# Editing a minibinder against a DUF5615 family PIN-like protein

The target is a DUF5615 family PIN-like protein from Argonema.

Target sequence: MKLLLDECIDRKLAKEFVGYEVKTVSQMGWAGTKNGQLLALAAAEFDIFITVDRNLSFQQNLPEFDIAVIVLQASSNRLADLTPLIPKVLGALPTAINGQAIVIGK

Starting minibinder: SLEEEIKRLEEKLRRLEAEKEKVLRFIKKEFGVEEADELVDRYFKAREEGDEEAEAFIAKGMKAFNISGSLSFAIRRTKRKIKKLREELEKQQ

Predicted complex (target, then binder):
Amino acid sequence: MKLLLDECIDRKLAKEFVGYEVKTVSQMGWAGTKNGQLLALAAAEFDIFITVDRNLSFQQNLPEFDIAVIVLQASSNRLADLTPLIPKVLGALPTAINGQAIVIGK
Amino acid sequence: SLEEEIKRLEEKLRRLEAEKEKVLRFIKKEFGVEEADELVDRYFKAREEGDEEAEAFIAKGMKAFNISGSLSFAIRRTKRKIKKLREELEKQQ
């Protein structure tokens, strides 16, 4: 599975996804792209979009997009606060479904 | 033709489903687990203990679950395409 990390997520988090191909929004040249357009671009090349945007599923009709979403909910978007969520994320990734979101928090 | 494309996709679907079943059997046989989170817990324990051989071995099981997930996405995408083509074929009849 190919993973896309949202622009706000520290690129250093990518190495924690053992066995996955991971890119960031910035690495793809998609920085600043609005959520609807971003999901459409990502669905063509990626299986899973990982974000910290809690409102994505309320703002977008996720079933329209052929991509699964993981929403990370931590006390902040800092690497130190996101890294503890990684075990739960790794456990959930194989069960992710395109057009749906999974919320992962402490 | 739409009929020929549907047949081609149904053959692809059968191959994808068979491959996913093989991967899941491999995981159960080699790692003794049915869920990825069981391996994830073992992976981080091995890493914390500095057991590099166990870490590398368990990482293979985690990669196999990743392959299973990729096959699940391909299966769902193929089923959707078949459904769309069947609906289009009905319009031509």

All structures and binding effects here, however plausible, are computed predictions rather than measurements.

## Contacts along binder helices 2 and 3

The first design edits binder Tyr43 to Ile, Met62 to Phe and Arg76 to Phe. On the target, Tyr43 rests on Val18, Met62 grazes Leu90, and Arg76 lies against Ile97 while hydrogen-bonding to Asn98 and the Ala96 backbone. Predicted binding deteriorates sharply, and the start remains the current lead. No reliable complex emerges, and no single edit can be blamed.

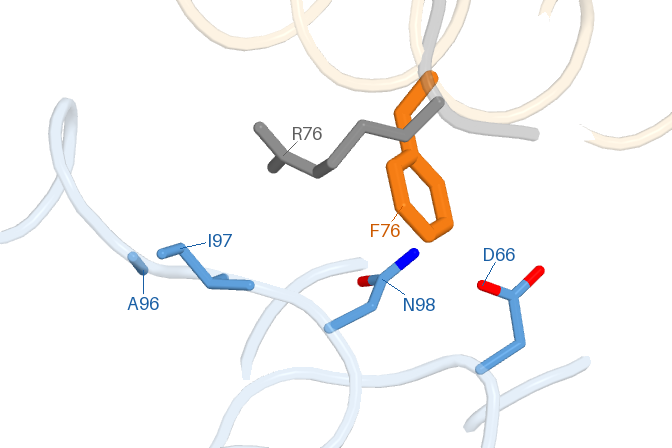
Arg76 to Phe near target Asp66, Ala96, Ile97 and Asn98, with the old side chain gray, the new one orange and target residues blue. These views use one predicted model apiece and draw its polar contacts as dashes; some don't hold up in repeat predictions, and the text doesn't count them.

Next, Lys79 to Glu reverses a helix 3 charge that has no steady target partner. Predicted affinity stays at the current lead's baseline, so the edit is set aside. Glu79 finds no partner either, which probably explains the indifference.

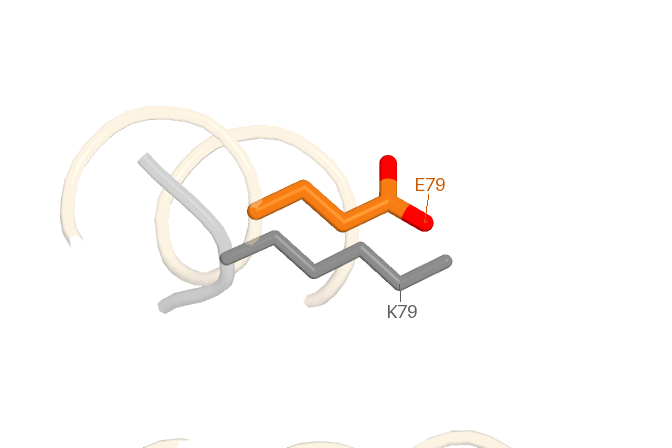
Lys79 to Glu, with no target residue close enough to draw.

Ala36 to Asp, Ala59 to Gly and Phe65 to Leu come together. Binder Ala36 and Phe65 sit against target Pro94, while Ala59 brushes target Val18. Binding-wise, this design is predicted to be severely impaired and is dropped. Its placement is uncertain; a charge beside proline, a helix-loosening glycine or the lost ring could each contribute.

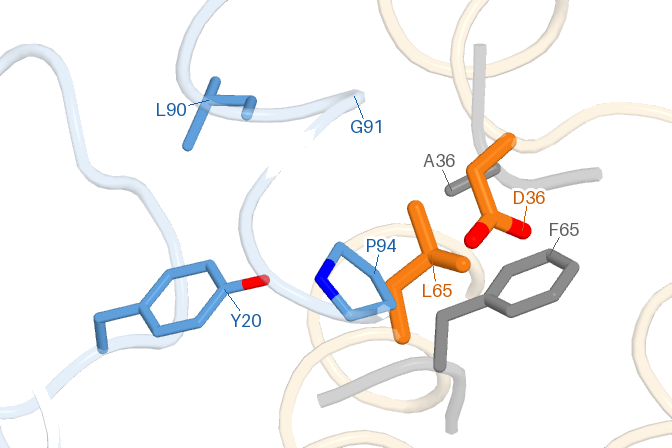
Ala36 to Asp and Phe65 to Leu, with target Tyr20, Leu90, Gly91 and Pro94.

Another design edits Phe65 to Asn, Gly69 to Arg and Arg77 to His. Besides Phe65's contact with target Pro94, this involves Gly69, which skims target Met1 and Pro94, and Arg77, which forms salt bridges with target Asp47 and Asp66. The set is likely very detrimental to binding and is discarded. With no dependable model, lost charge pairing and crowding are only candidate causes.

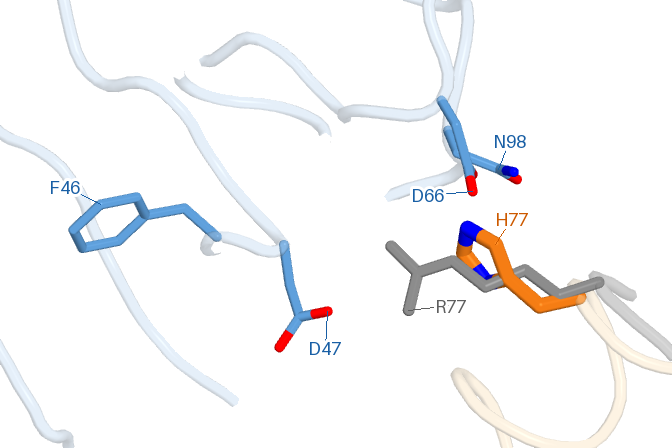
Arg77 to His, laid onto the earlier design's pose, with target Phe46, Asp47, Asp66 and Asn98.

Arg76 to Gln, alone, shortens the side chain that reaches target Ala96, Ile97 and Asn98. This is probably a neutral change and is not kept. Gln76 leans on Asn98 and hydrogen-bonds to its backbone, while binder Arg77 loses its salt bridge to target Asp66 and bonds to the target's Phe46 backbone. Position 76 apparently needs no positive charge.

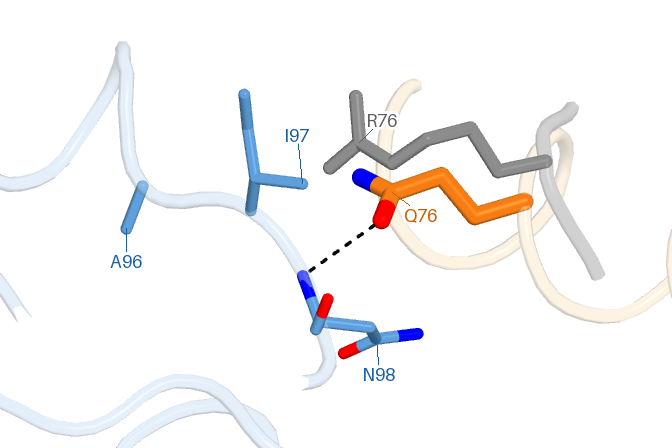
Arg76 to Gln, with target Ala96, Ile97 and Asn98.

## Helix 2 near target Pro87 and Leu90

Phe44 to Glu replaces a binder ring nestled against target Pro87 and Leu90. Modelled binding deteriorates greatly, and the current lead stands. The design finds no convincing position, plausibly because a carboxylate is costly to bury against nonpolar side chains.

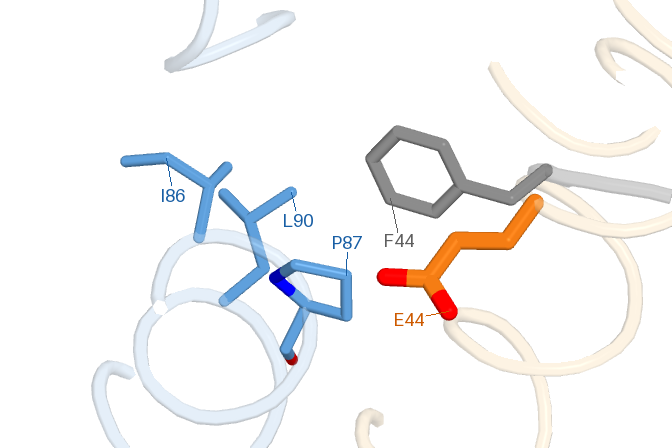
Phe44 to Glu, laid onto the earlier design's pose, with target Ile86, Pro87 and Leu90.

One turn along, Glu48 to Asp trims a binder residue with no lasting target contact. Computed affinity holds at baseline, and the edit is left behind. Asp48 stays unengaged, and a new contact between binder Ala36 and target Gly91 brings no evident gain.

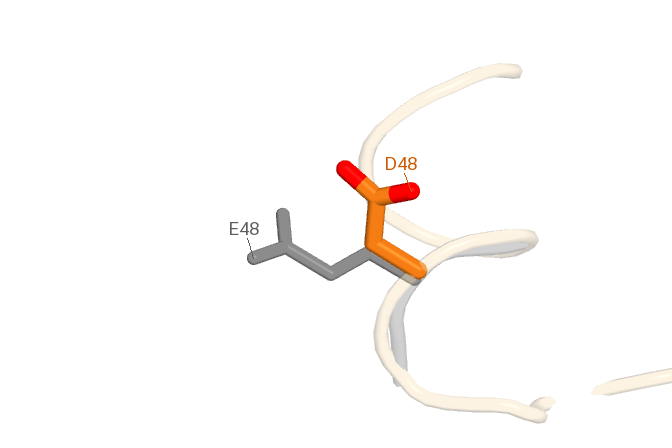
Glu48 to Asp, with no target residue within drawing range.

Phe44 to Val puts a small hydrophobic residue in place of the ring on target Pro87 and Leu90. This design is predicted to be heavily impaired and is rejected. Again no trustworthy complex forms. Taken with the Glu result, this suggests the patch needs reach as well as nonpolar character.

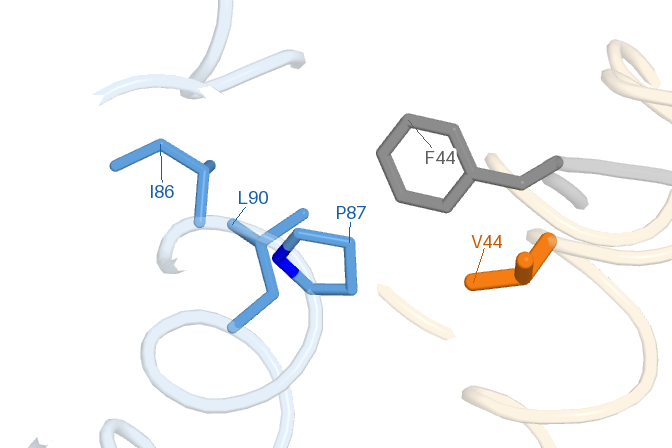
Phe44 to Val, with target Ile86, Pro87 and Leu90.

## Around target Met1 and the Ala96 loop

Phe73 to Lys edits a helix 3 residue that touches target Met1, Asp47, Ile48, Ala68 and Ala96. The edit is likely beneficial for binding, and this design becomes the current lead. Lys73 still lies along Met1 and Asp47 and adds hydrogen bonds to Asn98 and the Ala96 backbone. Binder Met62 settles onto target Val18 and Leu90, although Arg76 gives up target Ile97 and Asn98, and Arg77 its bridge to Asp47. A flexible chain with a charged tip seems to suit this partly polar site better than a ring.

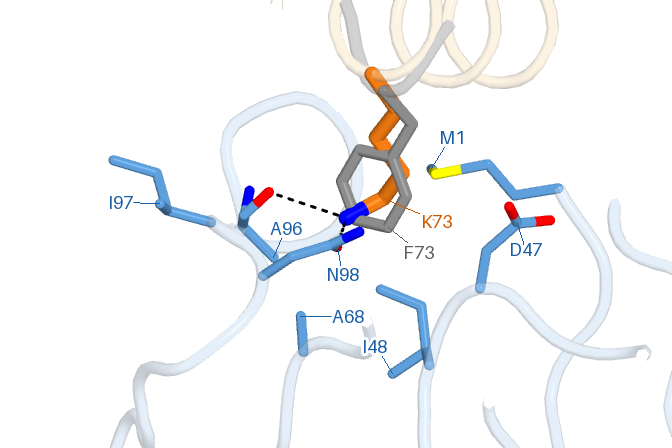
Phe73 to Lys, with target Met1, Asp47, Ile48, Ala68, Ala96, Ile97 and Asn98.

In the current lead, binder Arg76 hydrogen-bonds to the target's Ala96 backbone, and the next edit is Arg76 to Trp. The result is probably a much worse binder, so Arg76 stays. Trp76 lies on target Asp66 and Asn98 without that bond, and Met62 loses its new contacts, though Arg77 regains target Asp47. Since Gln was tolerated earlier, bulk or the missing hydrogen bond is a likelier cause than lost charge.

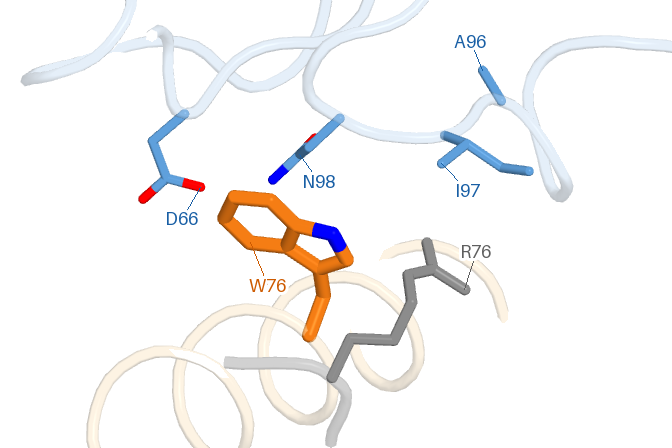
Arg76 to Trp, with target Asp66, Ala96, Ile97 and Asn98.

Phe44 to Val, Arg47 to Met and Gly69 to Arg alter three binder sites: the ring on target Pro87 and Leu90, a salt bridge to target Glu16, and the glycine near target Met1 and Pro94. Predicted binding deteriorates steeply, and the design is dropped. The binder docks differently, with Val44 and Met47 only brushing target Ile97, and Arg69 pairing with target Asp66 and touching Asn98. Val44 was damaging alone earlier, so the other edits are hard to judge.

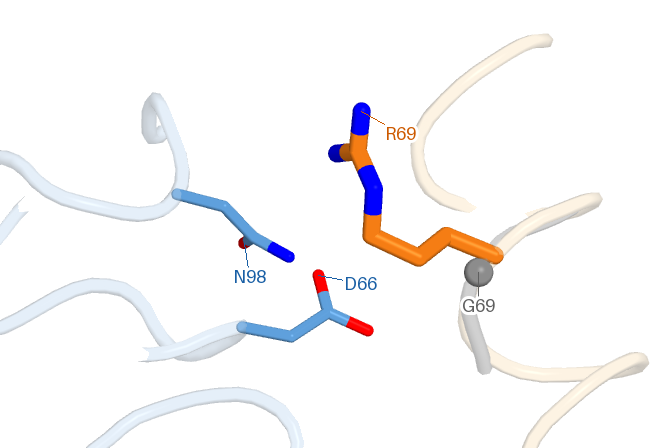
Gly69 to Arg, with the old binder laid onto the new pose, near target Asp66 and Asn98.

Lys73 to Tyr swaps out the chain that touches target Met1 and Asp47 and bonds to Ala96 and Asn98. Against the current lead, this greatly lowers predicted affinity, so Lys73 is retained. No credible arrangement results. Both rings tried here trail lysine, and Tyr's extra hydroxyl may fit poorly where Phe could sit.

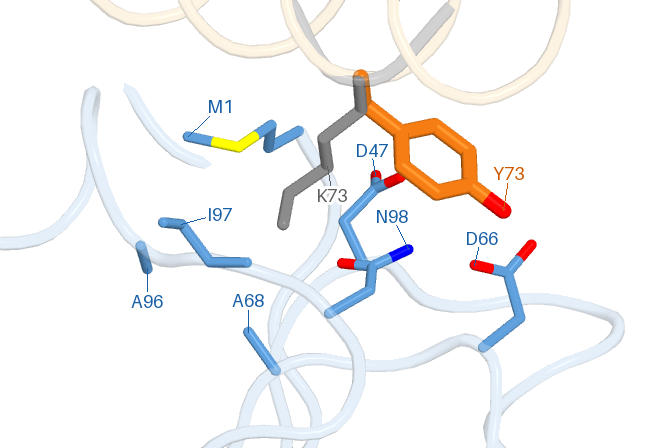
Lys73 to Tyr, laid onto the earlier design's pose, with target Met1, Asp47, Asp66, Ala68, Ala96, Ile97 and Asn98.

Gly69 to Tyr adds a ring where the binder passes close to target Met1 and Pro94. Computed binding is badly impaired, and the edit is discarded. The complex cannot be placed with confidence. Glycine probably permits a close approach that a large side chain blocks.

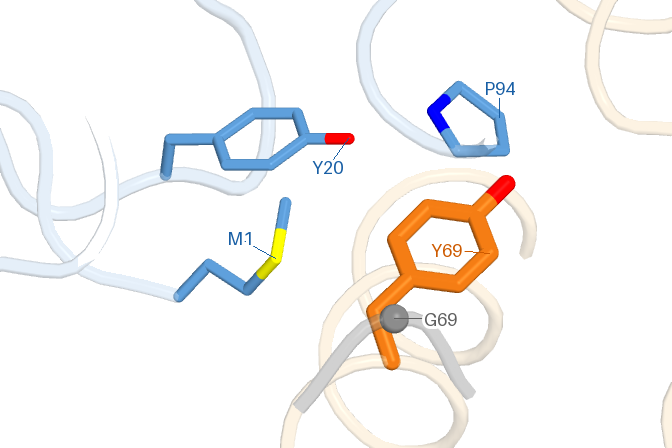
Gly69 to Tyr, with target Met1, Tyr20 and Pro94.

The following design edits Tyr43 to Asn, Phe65 to Leu and Ser70 to Leu. On the target, Tyr43 covers Val18, Phe65 now only grazes Pro94, and Ser70 hydrogen-bonds to the Met1 backbone. The combination is likely highly detrimental to binding and is not adopted. It yields no reliable structure; two rings and the serine hydroxyl vanish together, so their shares are unknown.

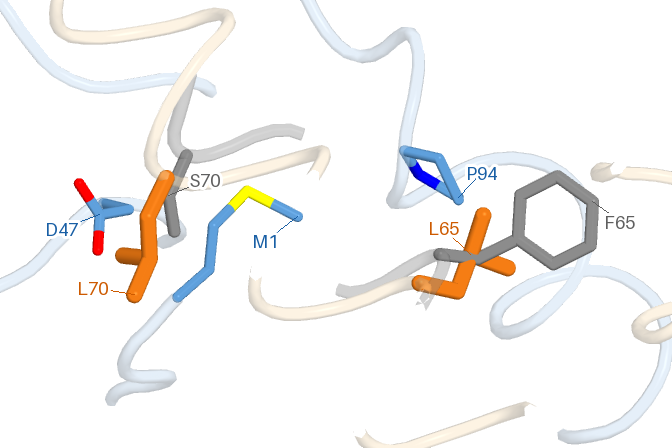
Phe65 to Leu and Ser70 to Leu, laid onto the earlier design's pose, with target Met1, Asp47 and Pro94.

## The surface from target Val18 to Gly91

Ala36 to Ser, Val40 to Ala and Phe44 to Met all fall on binder helix 2, where Ala36 meets target Pro94 and the other two share target Pro87 and Leu90. This is probably a worse binder, and the current lead holds. Ser36 keeps Pro94 and bonds to the target backbone at Leu90 and Gly91, Ala40 keeps both partners, and Met44 trades Leu90 for target Ile86. The new hydrogen bonds may not repay the thinner hydrophobic packing.

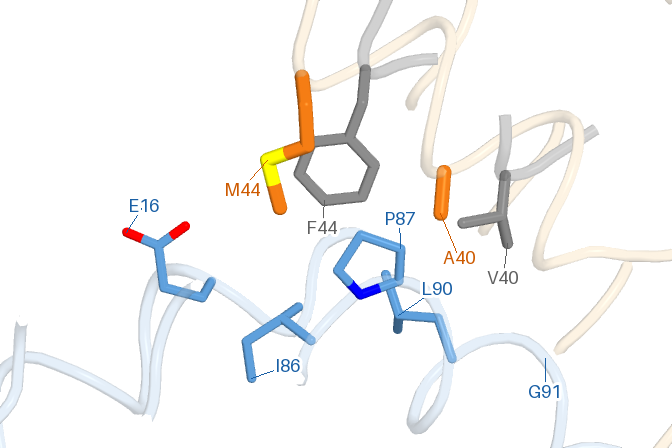
Phe44 to Met and Val40 to Ala, with target Glu16, Ile86, Pro87, Leu90 and Gly91.

Ala59 to Val enlarges a binder residue at the fringe of target Val18. Predicted binding remains comparable, so Ala59 stays. Val59 makes no steady contact, suggesting a peripheral position, and binder Lys63 reaches target Gly19 without apparent benefit.

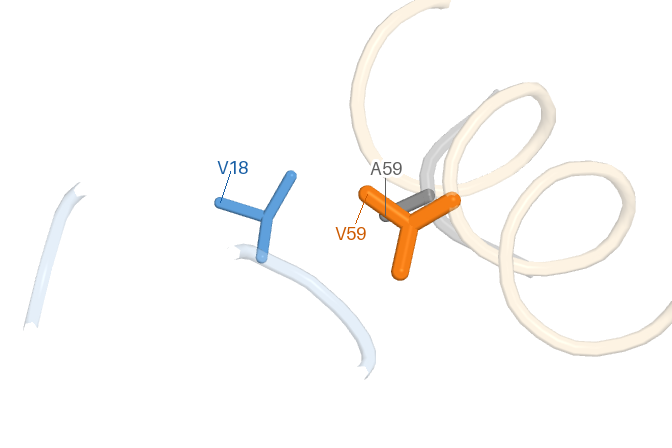
Ala59 to Val, with target Val18.

Met62 to Ile edits the binder residue resting on target Val18 and Leu90. It raises predicted affinity over the current lead and is carried forward. Ile62 keeps only Val18, so the contacts do not explain the gain; a less flexible side chain may cost less to hold in place.

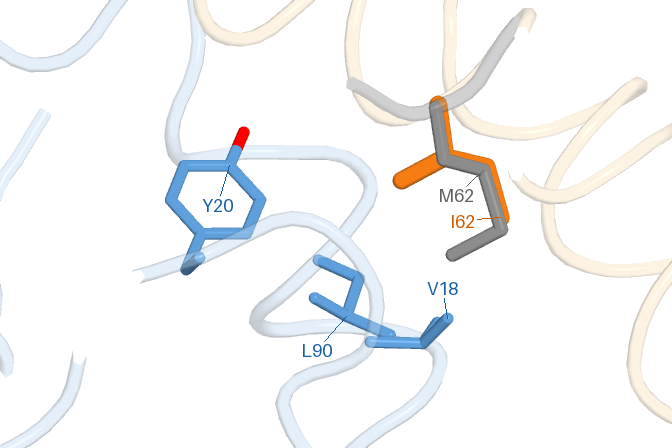
Met62 to Ile, with target Val18, Tyr20 and Leu90.

Lys22 to Glu, Asp37 to Glu and Asp41 to Glu come as a set. Binder Asp37 skims target Gly91, while Lys22 on helix 1 and Asp41 have no steady target contact. Binding-wise, the design is predicted to be improved, and it becomes the current lead. Contacts at these positions are unchanged and offer no explanation. Glu favors helices more than Asp does, which might help, but no edit is isolated.

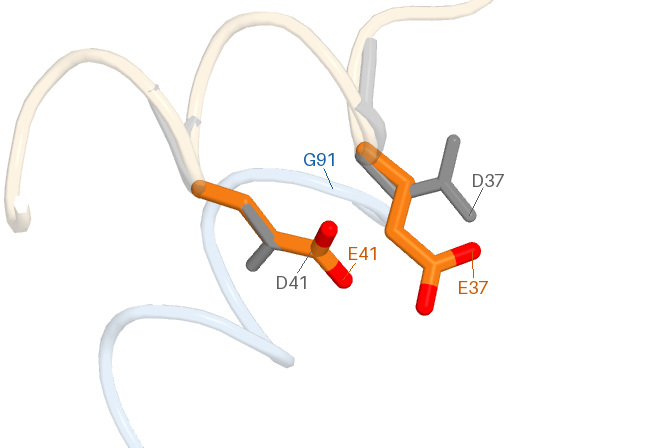
Asp37 to Glu and Asp41 to Glu, with target Gly91.

## What this target wants from a binder

The best design carries Phe73 to Lys, Met62 to Ile, Lys22 to Glu, Asp37 to Glu and Asp41 to Glu. It is predicted to bind far better than the start, with a confidently modelled interface.

Final sequence: SLEEEIKRLEEKLRRLEAEKEEVLRFIKKEFGVEEAEELVERYFKAREEGDEEAEAFIAKGIKAFNISGSLSKAIRRTKRKIKKLREELEKQQ

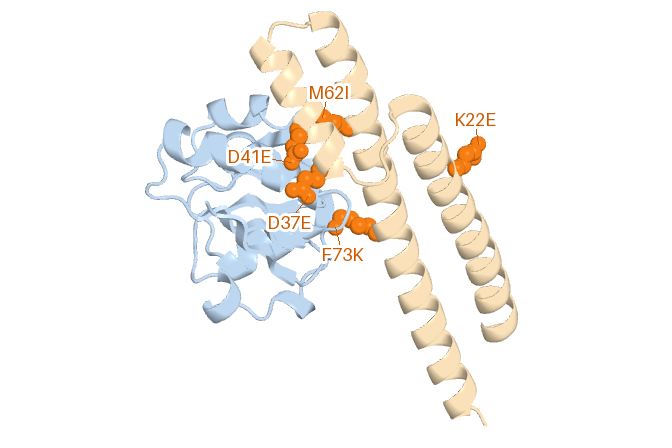
The whole final complex, with the target pale blue, the binder pale orange and side chains that differ from the start as orange spheres.

The predictions favor a hydrophobic binder face against target Val18, Pro87, Leu90 and Pro94. Phe44 has the clearest support and Ile62 outperforms Met. Ala36, Val40, Tyr43 and Phe65 complete that face, though they were edited only in groups.

Toward target Met1, Asp47 and the Ala96 loop, they favor slender polar side chains: Lys at binder position 73, and Arg or possibly Gln at 76. The model also retains salt bridges from binder Arg47 to target Glu16 and from Arg77 and Arg80 to target Asp66, plus hydrogen bonds to the target backbone from Asn66 and Ser70, none tested individually.

The predictions argue against small or acidic residues at binder position 44, bulk in place of Gly69, and aromatic rings at 73 or 76.